Student: The target is ribonuclease P protein component 4, from the TACK group.

Target sequence: MKGKSEIRDLARQRIRWLFKLAYDETRKGNYGRARRYAELIIRVAEKGKIRVPRSIKRSICKNCRVILIPGLTARVRIRSEGSKGSHVIVTCTLCGWMKRYYIKAGIYEKKGEGVNKGSKA

Starting binder: SDEEELLREFEDEMAEVIELAMIGEDPEKAKKMLKEIEKKYGKNPKARKIYEQLAPFVKEMIREAEE

Predicted starting complex, target first:
Amino acid sequence: MKGKSEIRDLARQRIRWLFKLAYDETRKGNYGRARRYAELIIRVAEKGKIRVPRSIKRSICKNCRVILIPGLTARVRIRSEGSKGSHVIVTCTLCGWMKRYYIKAGIYEKKGEGVNKGSKA
Amino acid sequence: SDEEELLREFEDEMAEVIELAMIGEDPEKAKKMLKEIEKKYGKNPKARKIYEQLAPFVKEMIREAEE
Repeated sequence: MKGKSEIRDLARQRIRWLFKLAYDETRKGNYGRARRYAELIIRVAEKGKIRVPRSIKRSICKNCRVILIPGLTARVRIRSEGSKGSHVIVTCTLCGWMKRYYIKAGIYEKKGEGVNKGSKA
Repeated sequence: SDEEELLREFEDEMAEVIELAMIGEDPEKAKKMLKEIEKKYGKNPKARKIYEQLAPFVKEMIREAEE
């Protein structure tokens, strides 16, 4: 019978493998398959009682669950606001979900998650 | 103007490094690209200011990919 440490290690290995599969399917345009693998990542982490690695978690669109691949399914833009700092904006090009990172003097704040089809008046 | 184009190129290159750091597959390449951006654009005061704001954010993303 496997111990808790071995179970968590297996879950981490499976998450990284599932992420590779989801990434590869997204590059092929097989978004339905990619989403199913991304959903499995979440389930494997919950069952294994581990955290999804932050680099993987931020690559999964929270609205449509496709893998965010810059230049294909995601766009990154920078907006500088002088003394107020800079914004980094990541947009899912499939569903319009976007995430804004507000960065001030090297300290960043997460803000503005959700589907965005345009500016509010 | 030539400065507006330089700053646009700088922002494009910074966005590319952020994109690579977000994916997390090659944190060493992201580190190298960040250093090269500082060398290439860091003499321009406007680019330097933006670089100083963004570089710690990029470094933290790279660190997360190394987990």

Tutor: Every structure and outcome here comes from computational prediction, not from an assay.

Student: For the first step, give a verdict on the binder mutation E64Y: is predicted binding tighter, looser or the same?

Tutor: Looser, by prediction. E64, on the binder's third helix, forms salt bridges with target R54 and R58. Tyrosine lies against both arginines without pairing charges, and binder M61 stops packing on R58. The bulky ring may fit poorly here. We keep the starting sequence as the working design.

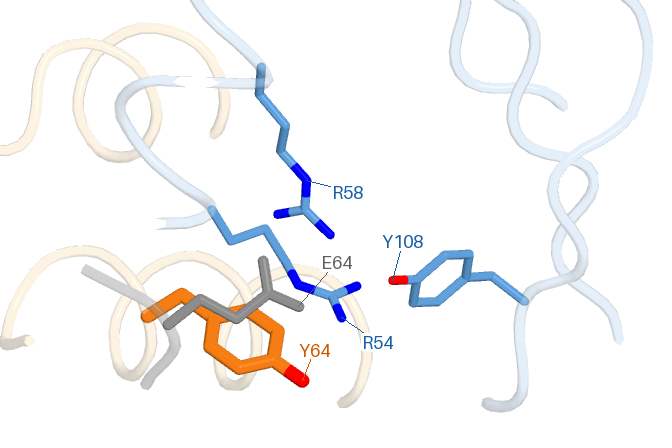
E64Y near target R54, R58 and Y108, with the old side chain gray, the new one orange and target residues blue. Here and below, any dashes link polar atoms that lie close in one sampled model; a bond that most other predictions lack is treated as absent in the text.

Student: How does M22D alter the modelled interaction?

Tutor: It diminishes it. M22, on the first helix, packs against target V90. Aspartate instead makes salt bridges to target R58 and K99 and a hydrogen bond to Y101. These probably cannot repay the lost hydrophobic contact and the cost of stripping water from a charge. M22 stays.

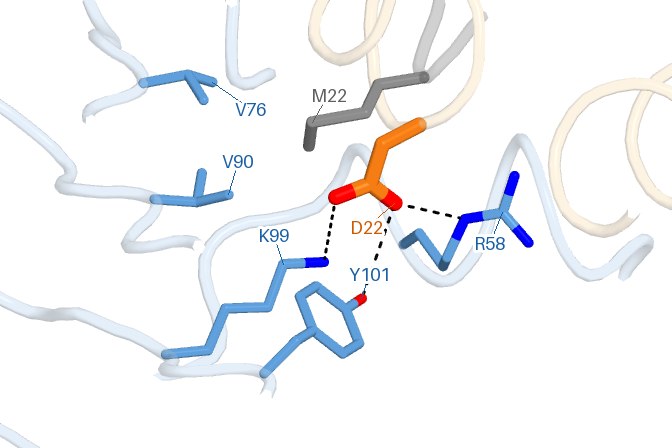
M22D with target R58, V76, V90, K99 and Y101.

Student: Does I23V make the binder bind better?

Tutor: No, predicted binding stays about the same. Both side chains rest on target P70, so isoleucine's extra carbon seems dispensable. We keep I23.

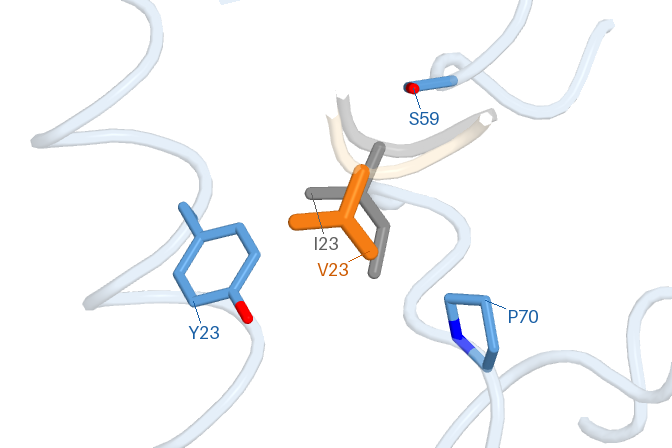
I23V with target Y23, S59 and P70.

Student: What is the verdict on I18V?

Tutor: Predicted to be tighter. I18, in the first helix, touches V76, I78 and V88 on the target's strands. Valine retains only V76, but binder E11 now reaches target I78 and hydrogen-bonds to the S80 backbone. The smaller side chain may let the helix settle more comfortably. I18V enters the working design.

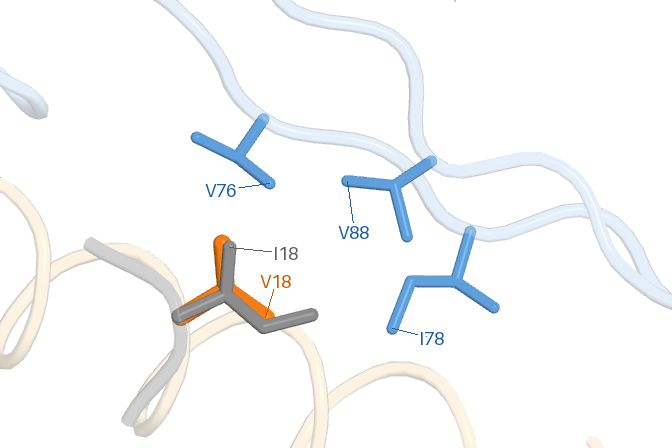
I18V with target V76, I78 and V88.

Student: How does M14A/P56S/M61Q alter the interaction?

Tutor: It greatly diminishes the predicted interaction. Binder position 14 only grazes target I78, and 56 has no stable contact, before or after. Q61 hydrogen-bonds to target R58 and Y108, giving up methionine's packing on R58, while binder M22 leaves target P70. Lost nonpolar surface may matter, but no single mutation can be blamed. None is kept.

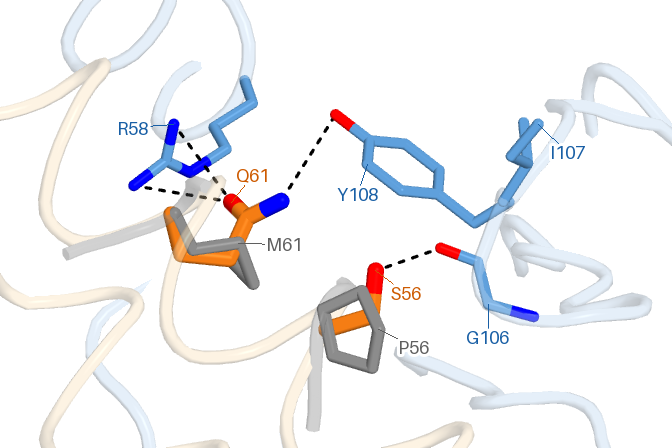
M61Q and P56S with target R58, G106, I107 and Y108.

Student: Does A65H improve binding?

Tutor: Yes, predicted binding goes up. Near the end of the third helix, alanine hardly reaches target S55, whereas histidine packs against it. Binder Q53 also gains a hydrogen bond to the target's S86 backbone, although M61 loses R58 and E11 loses its S80 backbone bond. Histidine plausibly fills a gap, and it joins the working design.

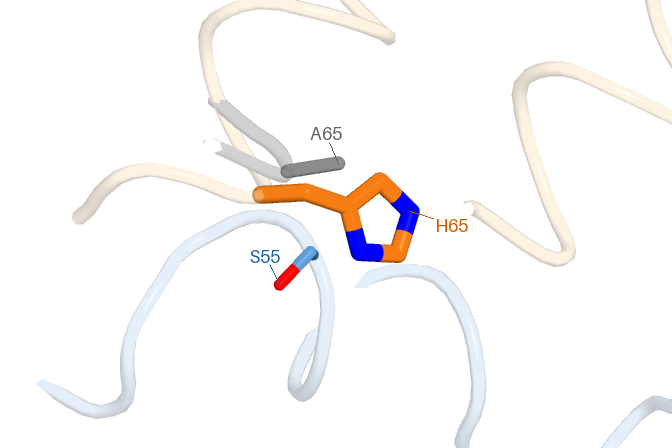
A65H with target S55.

Student: Tighter, looser or the same for E19H/E25D/L54S?

Tutor: Far looser in the prediction, with no reliable bound arrangement to inspect. Beforehand, binder E19 lies on target P70 and V76, E25 skims Y23 and R27, and L54 packs against I78, S86 and I103. Replacing that leucine with a small polar residue is a plausible cause, but the mutations are not separated. All are dropped.

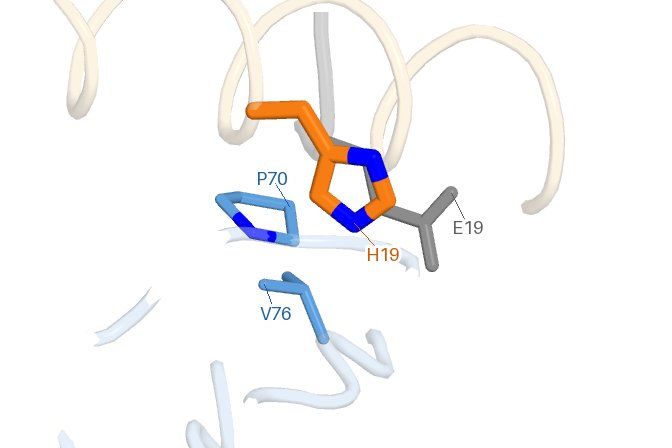
E19H with target P70 and V76.

Student: What does K49R do to the interaction?

Tutor: It leaves the modelled interaction essentially unaltered. Lysine brushes target G82 and S83, and arginine brushes only G82. The charge is conserved and the position peripheral, so we keep K49.

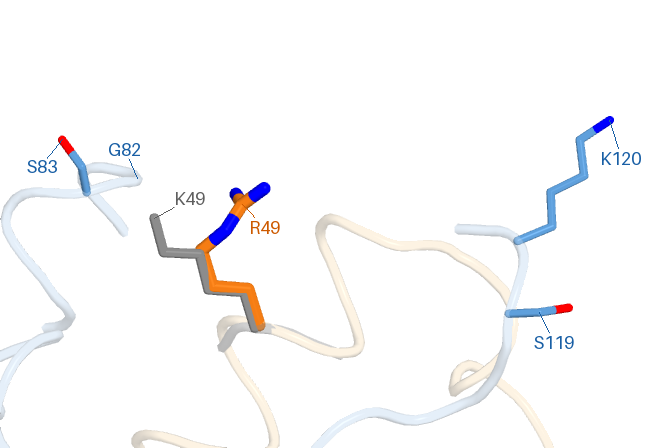
K49R with target G82, S83, S119 and K120.

Student: Does E19S/K43S/I50H bind better?

Tutor: Yes, computed binding goes up. Binder S19 keeps target P70 and releases V76, while loop position 43 makes no lasting contact either way. H50 packs on target S80 as isoleucine does, and adds a hydrogen bond to S86. Binder E11 regains its S80 backbone bond. A polar group at 50 may suit these serines, and removing a charge beside nonpolar P70 may help, but the credit belongs to the set. All three enter the working design.

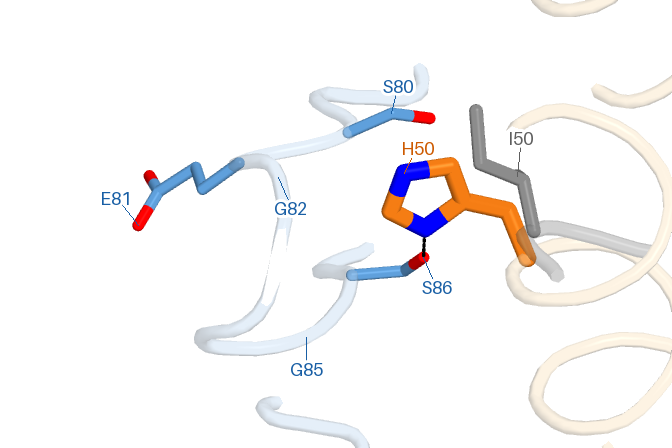
I50H with target S80, E81, G82, G85 and S86.

Student: Your verdict on H50Q?

Tutor: About the same, as predicted. Glutamine preserves the hydrogen bond to target S86, though it stops packing on S80 and binder E11 loses its bonds to that serine. Either polar side chain appears adequate. H50 stays.

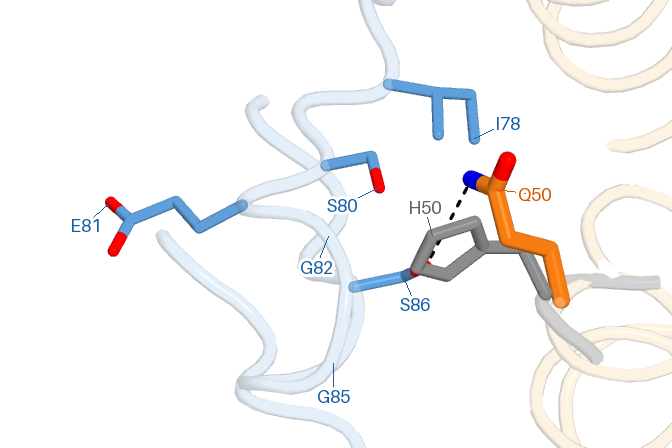
H50Q with target I78, S80, E81, G82, G85 and S86.

Student: How does P56D affect the interaction?

Tutor: The predicted interaction hardly changes. Neither residue holds a stable target contact from this spot on the third helix, which probably explains the tolerance. We keep P56.

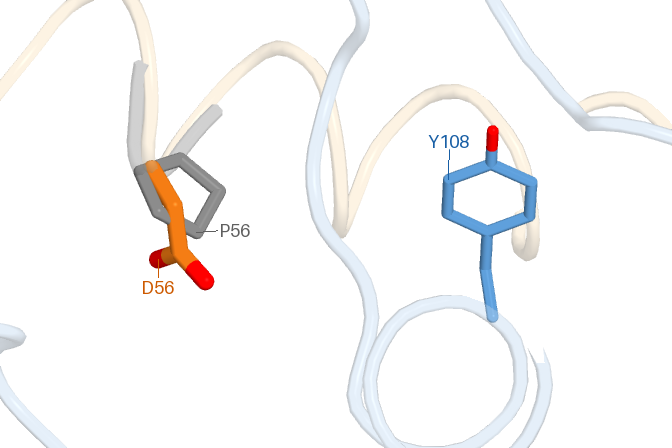
P56D with target Y108.

Student: Does E64L improve binding?

Tutor: No, modelled binding stays about the same. Leucine still packs on target R54 but gives up the R58 salt bridge. Binder M22 and M61 gain backbone hydrogen bonds to R58, while M22 leaves L68 and P70. The salt bridge therefore looks replaceable, though we keep E64.

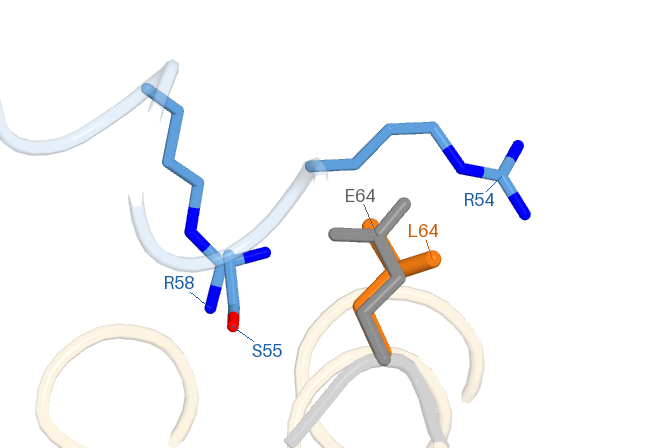
E64L with target R54, S55 and R58.

Student: And E64I: tighter, looser or the same?

Tutor: Looser, in the prediction. Isoleucine touches target R54 and S55. The R58 salt bridge and binder M22's contacts with L68 and P70 disappear, but leucine loses those too. Here binder E67 also loses its backbone bond to target R16. Isoleucine branches close to the backbone and may suit this helical site less well. E64 stays.

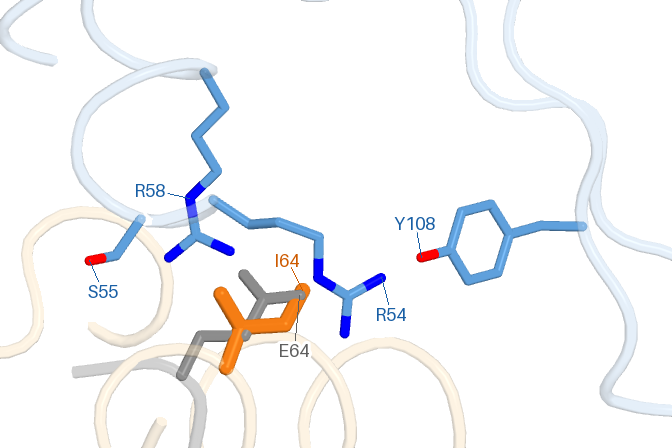
E64I with target R54, S55, R58 and Y108.

Student: How does E11D alter the interaction?

Tutor: It leaves the computed interaction about the same. The shorter acid still packs on target I78 and hydrogen-bonds to both the backbone and side chain of S80, so either length seems to reach. We keep E11.

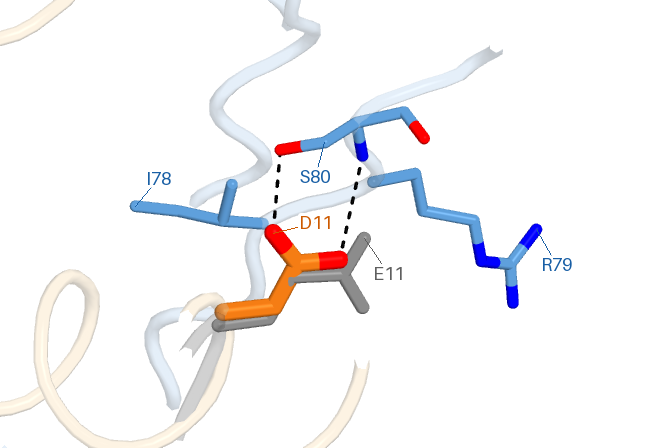
E11D with target I78, R79 and S80.

Student: Does H65Y bind better?

Tutor: No, it is predicted to bind worse. Tyrosine packs on target S55 just as histidine does. Binder M22 loses target L68, while M61 and E64 gain polar contacts with the arginines. The contacts offer no clear explanation, though the ring may be too large. H65 stays.

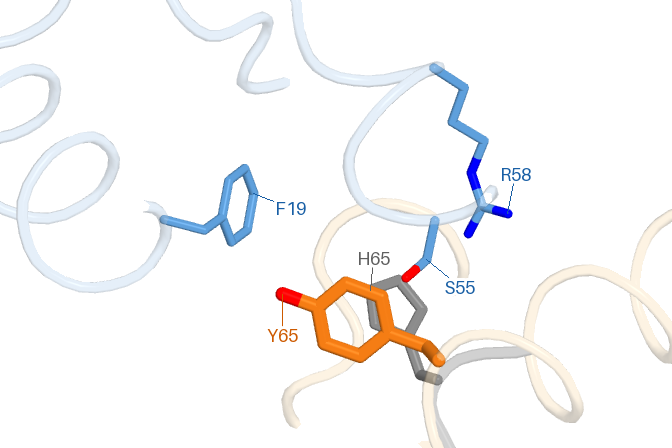
H65Y with target F19, S55 and R58.

Student: What is the verdict on S19Y/L54W/P56T?

Tutor: Much looser, by prediction. Binder Y19 spreads from target P70 onto L68, V76 and V90. W54 keeps I78 and S86 and adds H87, V88, I103 and a hydrogen bond to S80, while T56 makes no steady contact. But the binder shifts, pulling its V18 off target V76 and its M22 off L68 and P70. The large rings may together prop it out of place. None is kept.

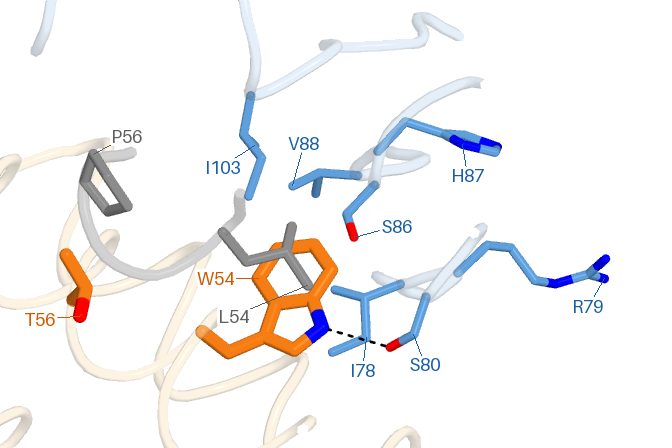
L54W and P56T with target I78, R79, S80, S86, H87, V88 and I103.

Student: What does S19A do to the interaction?

Tutor: The predicted interaction is about the same. Alanine rests on target P70 like serine, suggesting that the hydroxyl is unnecessary. We keep S19.

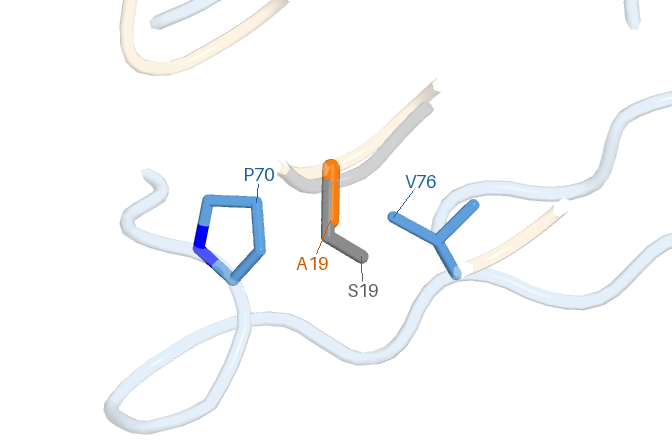
S19A with target P70 and V76.

Student: Does E25Q/F57E/E64L improve binding?

Tutor: No, it is predicted to bind far worse. Binder F57 packs against target V88, Y101 and I103. Glutamate retains only Y101 and forms a salt bridge with R58. Q25 loses a faint contact with target Y23 and R27, and L64 trades its salt bridge for packing on R58. Since E64L alone is neutral and position 25 is marginal, putting a charge on that hydrophobic patch is the likeliest cause, though it is not isolated. All are dropped.

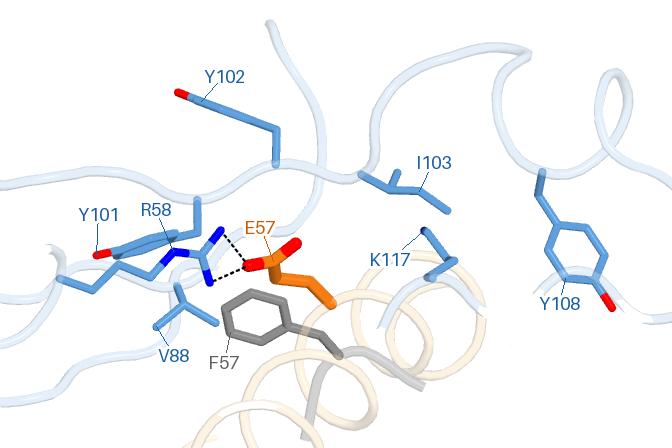
F57E with target R58, V88, Y101, Y102, I103, Y108 and K117.

Student: Tighter, looser or the same for E67D?

Tutor: About the same, in the prediction. The binder's terminal residue hydrogen-bonds to target R16 through its backbone, which aspartate supplies equally well. E67 stays.

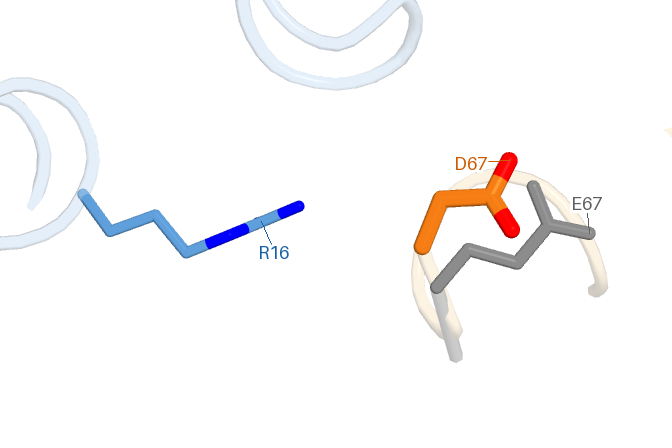
E67D with target R16.

Student: Which design is best overall?

Tutor: The one carrying I18V, E19S, K43S, I50H and A65H. It is predicted to bind far better than the start, with a confidently modelled interface.

Final binder: SDEEELLREFEDEMAEVVSLAMIGEDPEKAKKMLKEIEKKYGSNPKARKHYEQLAPFVKEMIREHEE

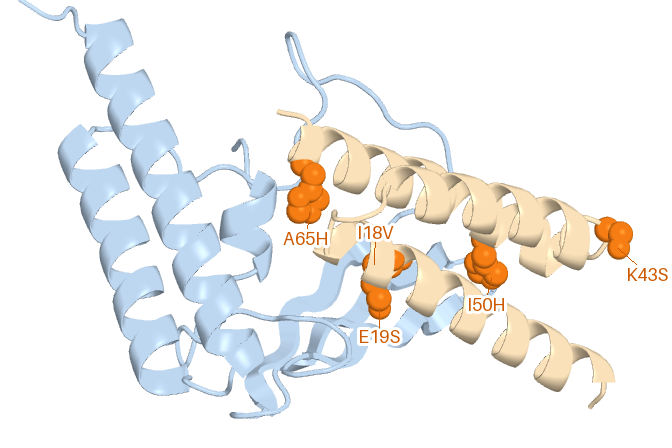
The whole final complex, target pale blue and binder pale orange, with side chains that differ from the start as orange spheres.

Student: What does this target want from a binder?

Tutor: The predictions favor well-fitted hydrophobic side chains on the target's strands and the neighboring loop. From the binder's first helix, that means a compact V18 on V76, M22 on L68, P70 and V90, and isoleucine or valine at 23 and serine or alanine at 19 on P70. From the third helix, it means L54 on I78 and F57 on V88, Y101 and I103, although those two are only changed in combinations.

Around that core, they favor an acid at binder position 11 for target S80, histidine or glutamine at 50 alongside Q53 for target S86, and histidine at 65 for target S55. Glutamate or leucine suits 64, while 49, 56 and 67 tolerate their single swaps.

They disfavor aspartate at 22, tyrosine or isoleucine at 64 and tyrosine at 65. Less certainly, they argue against polar replacements at 54, 57 and 61, and against large rings at 19 and 54 together. Extra contacts or salt bridges do not reliably improve predicted binding when they come at the expense of the core's fit.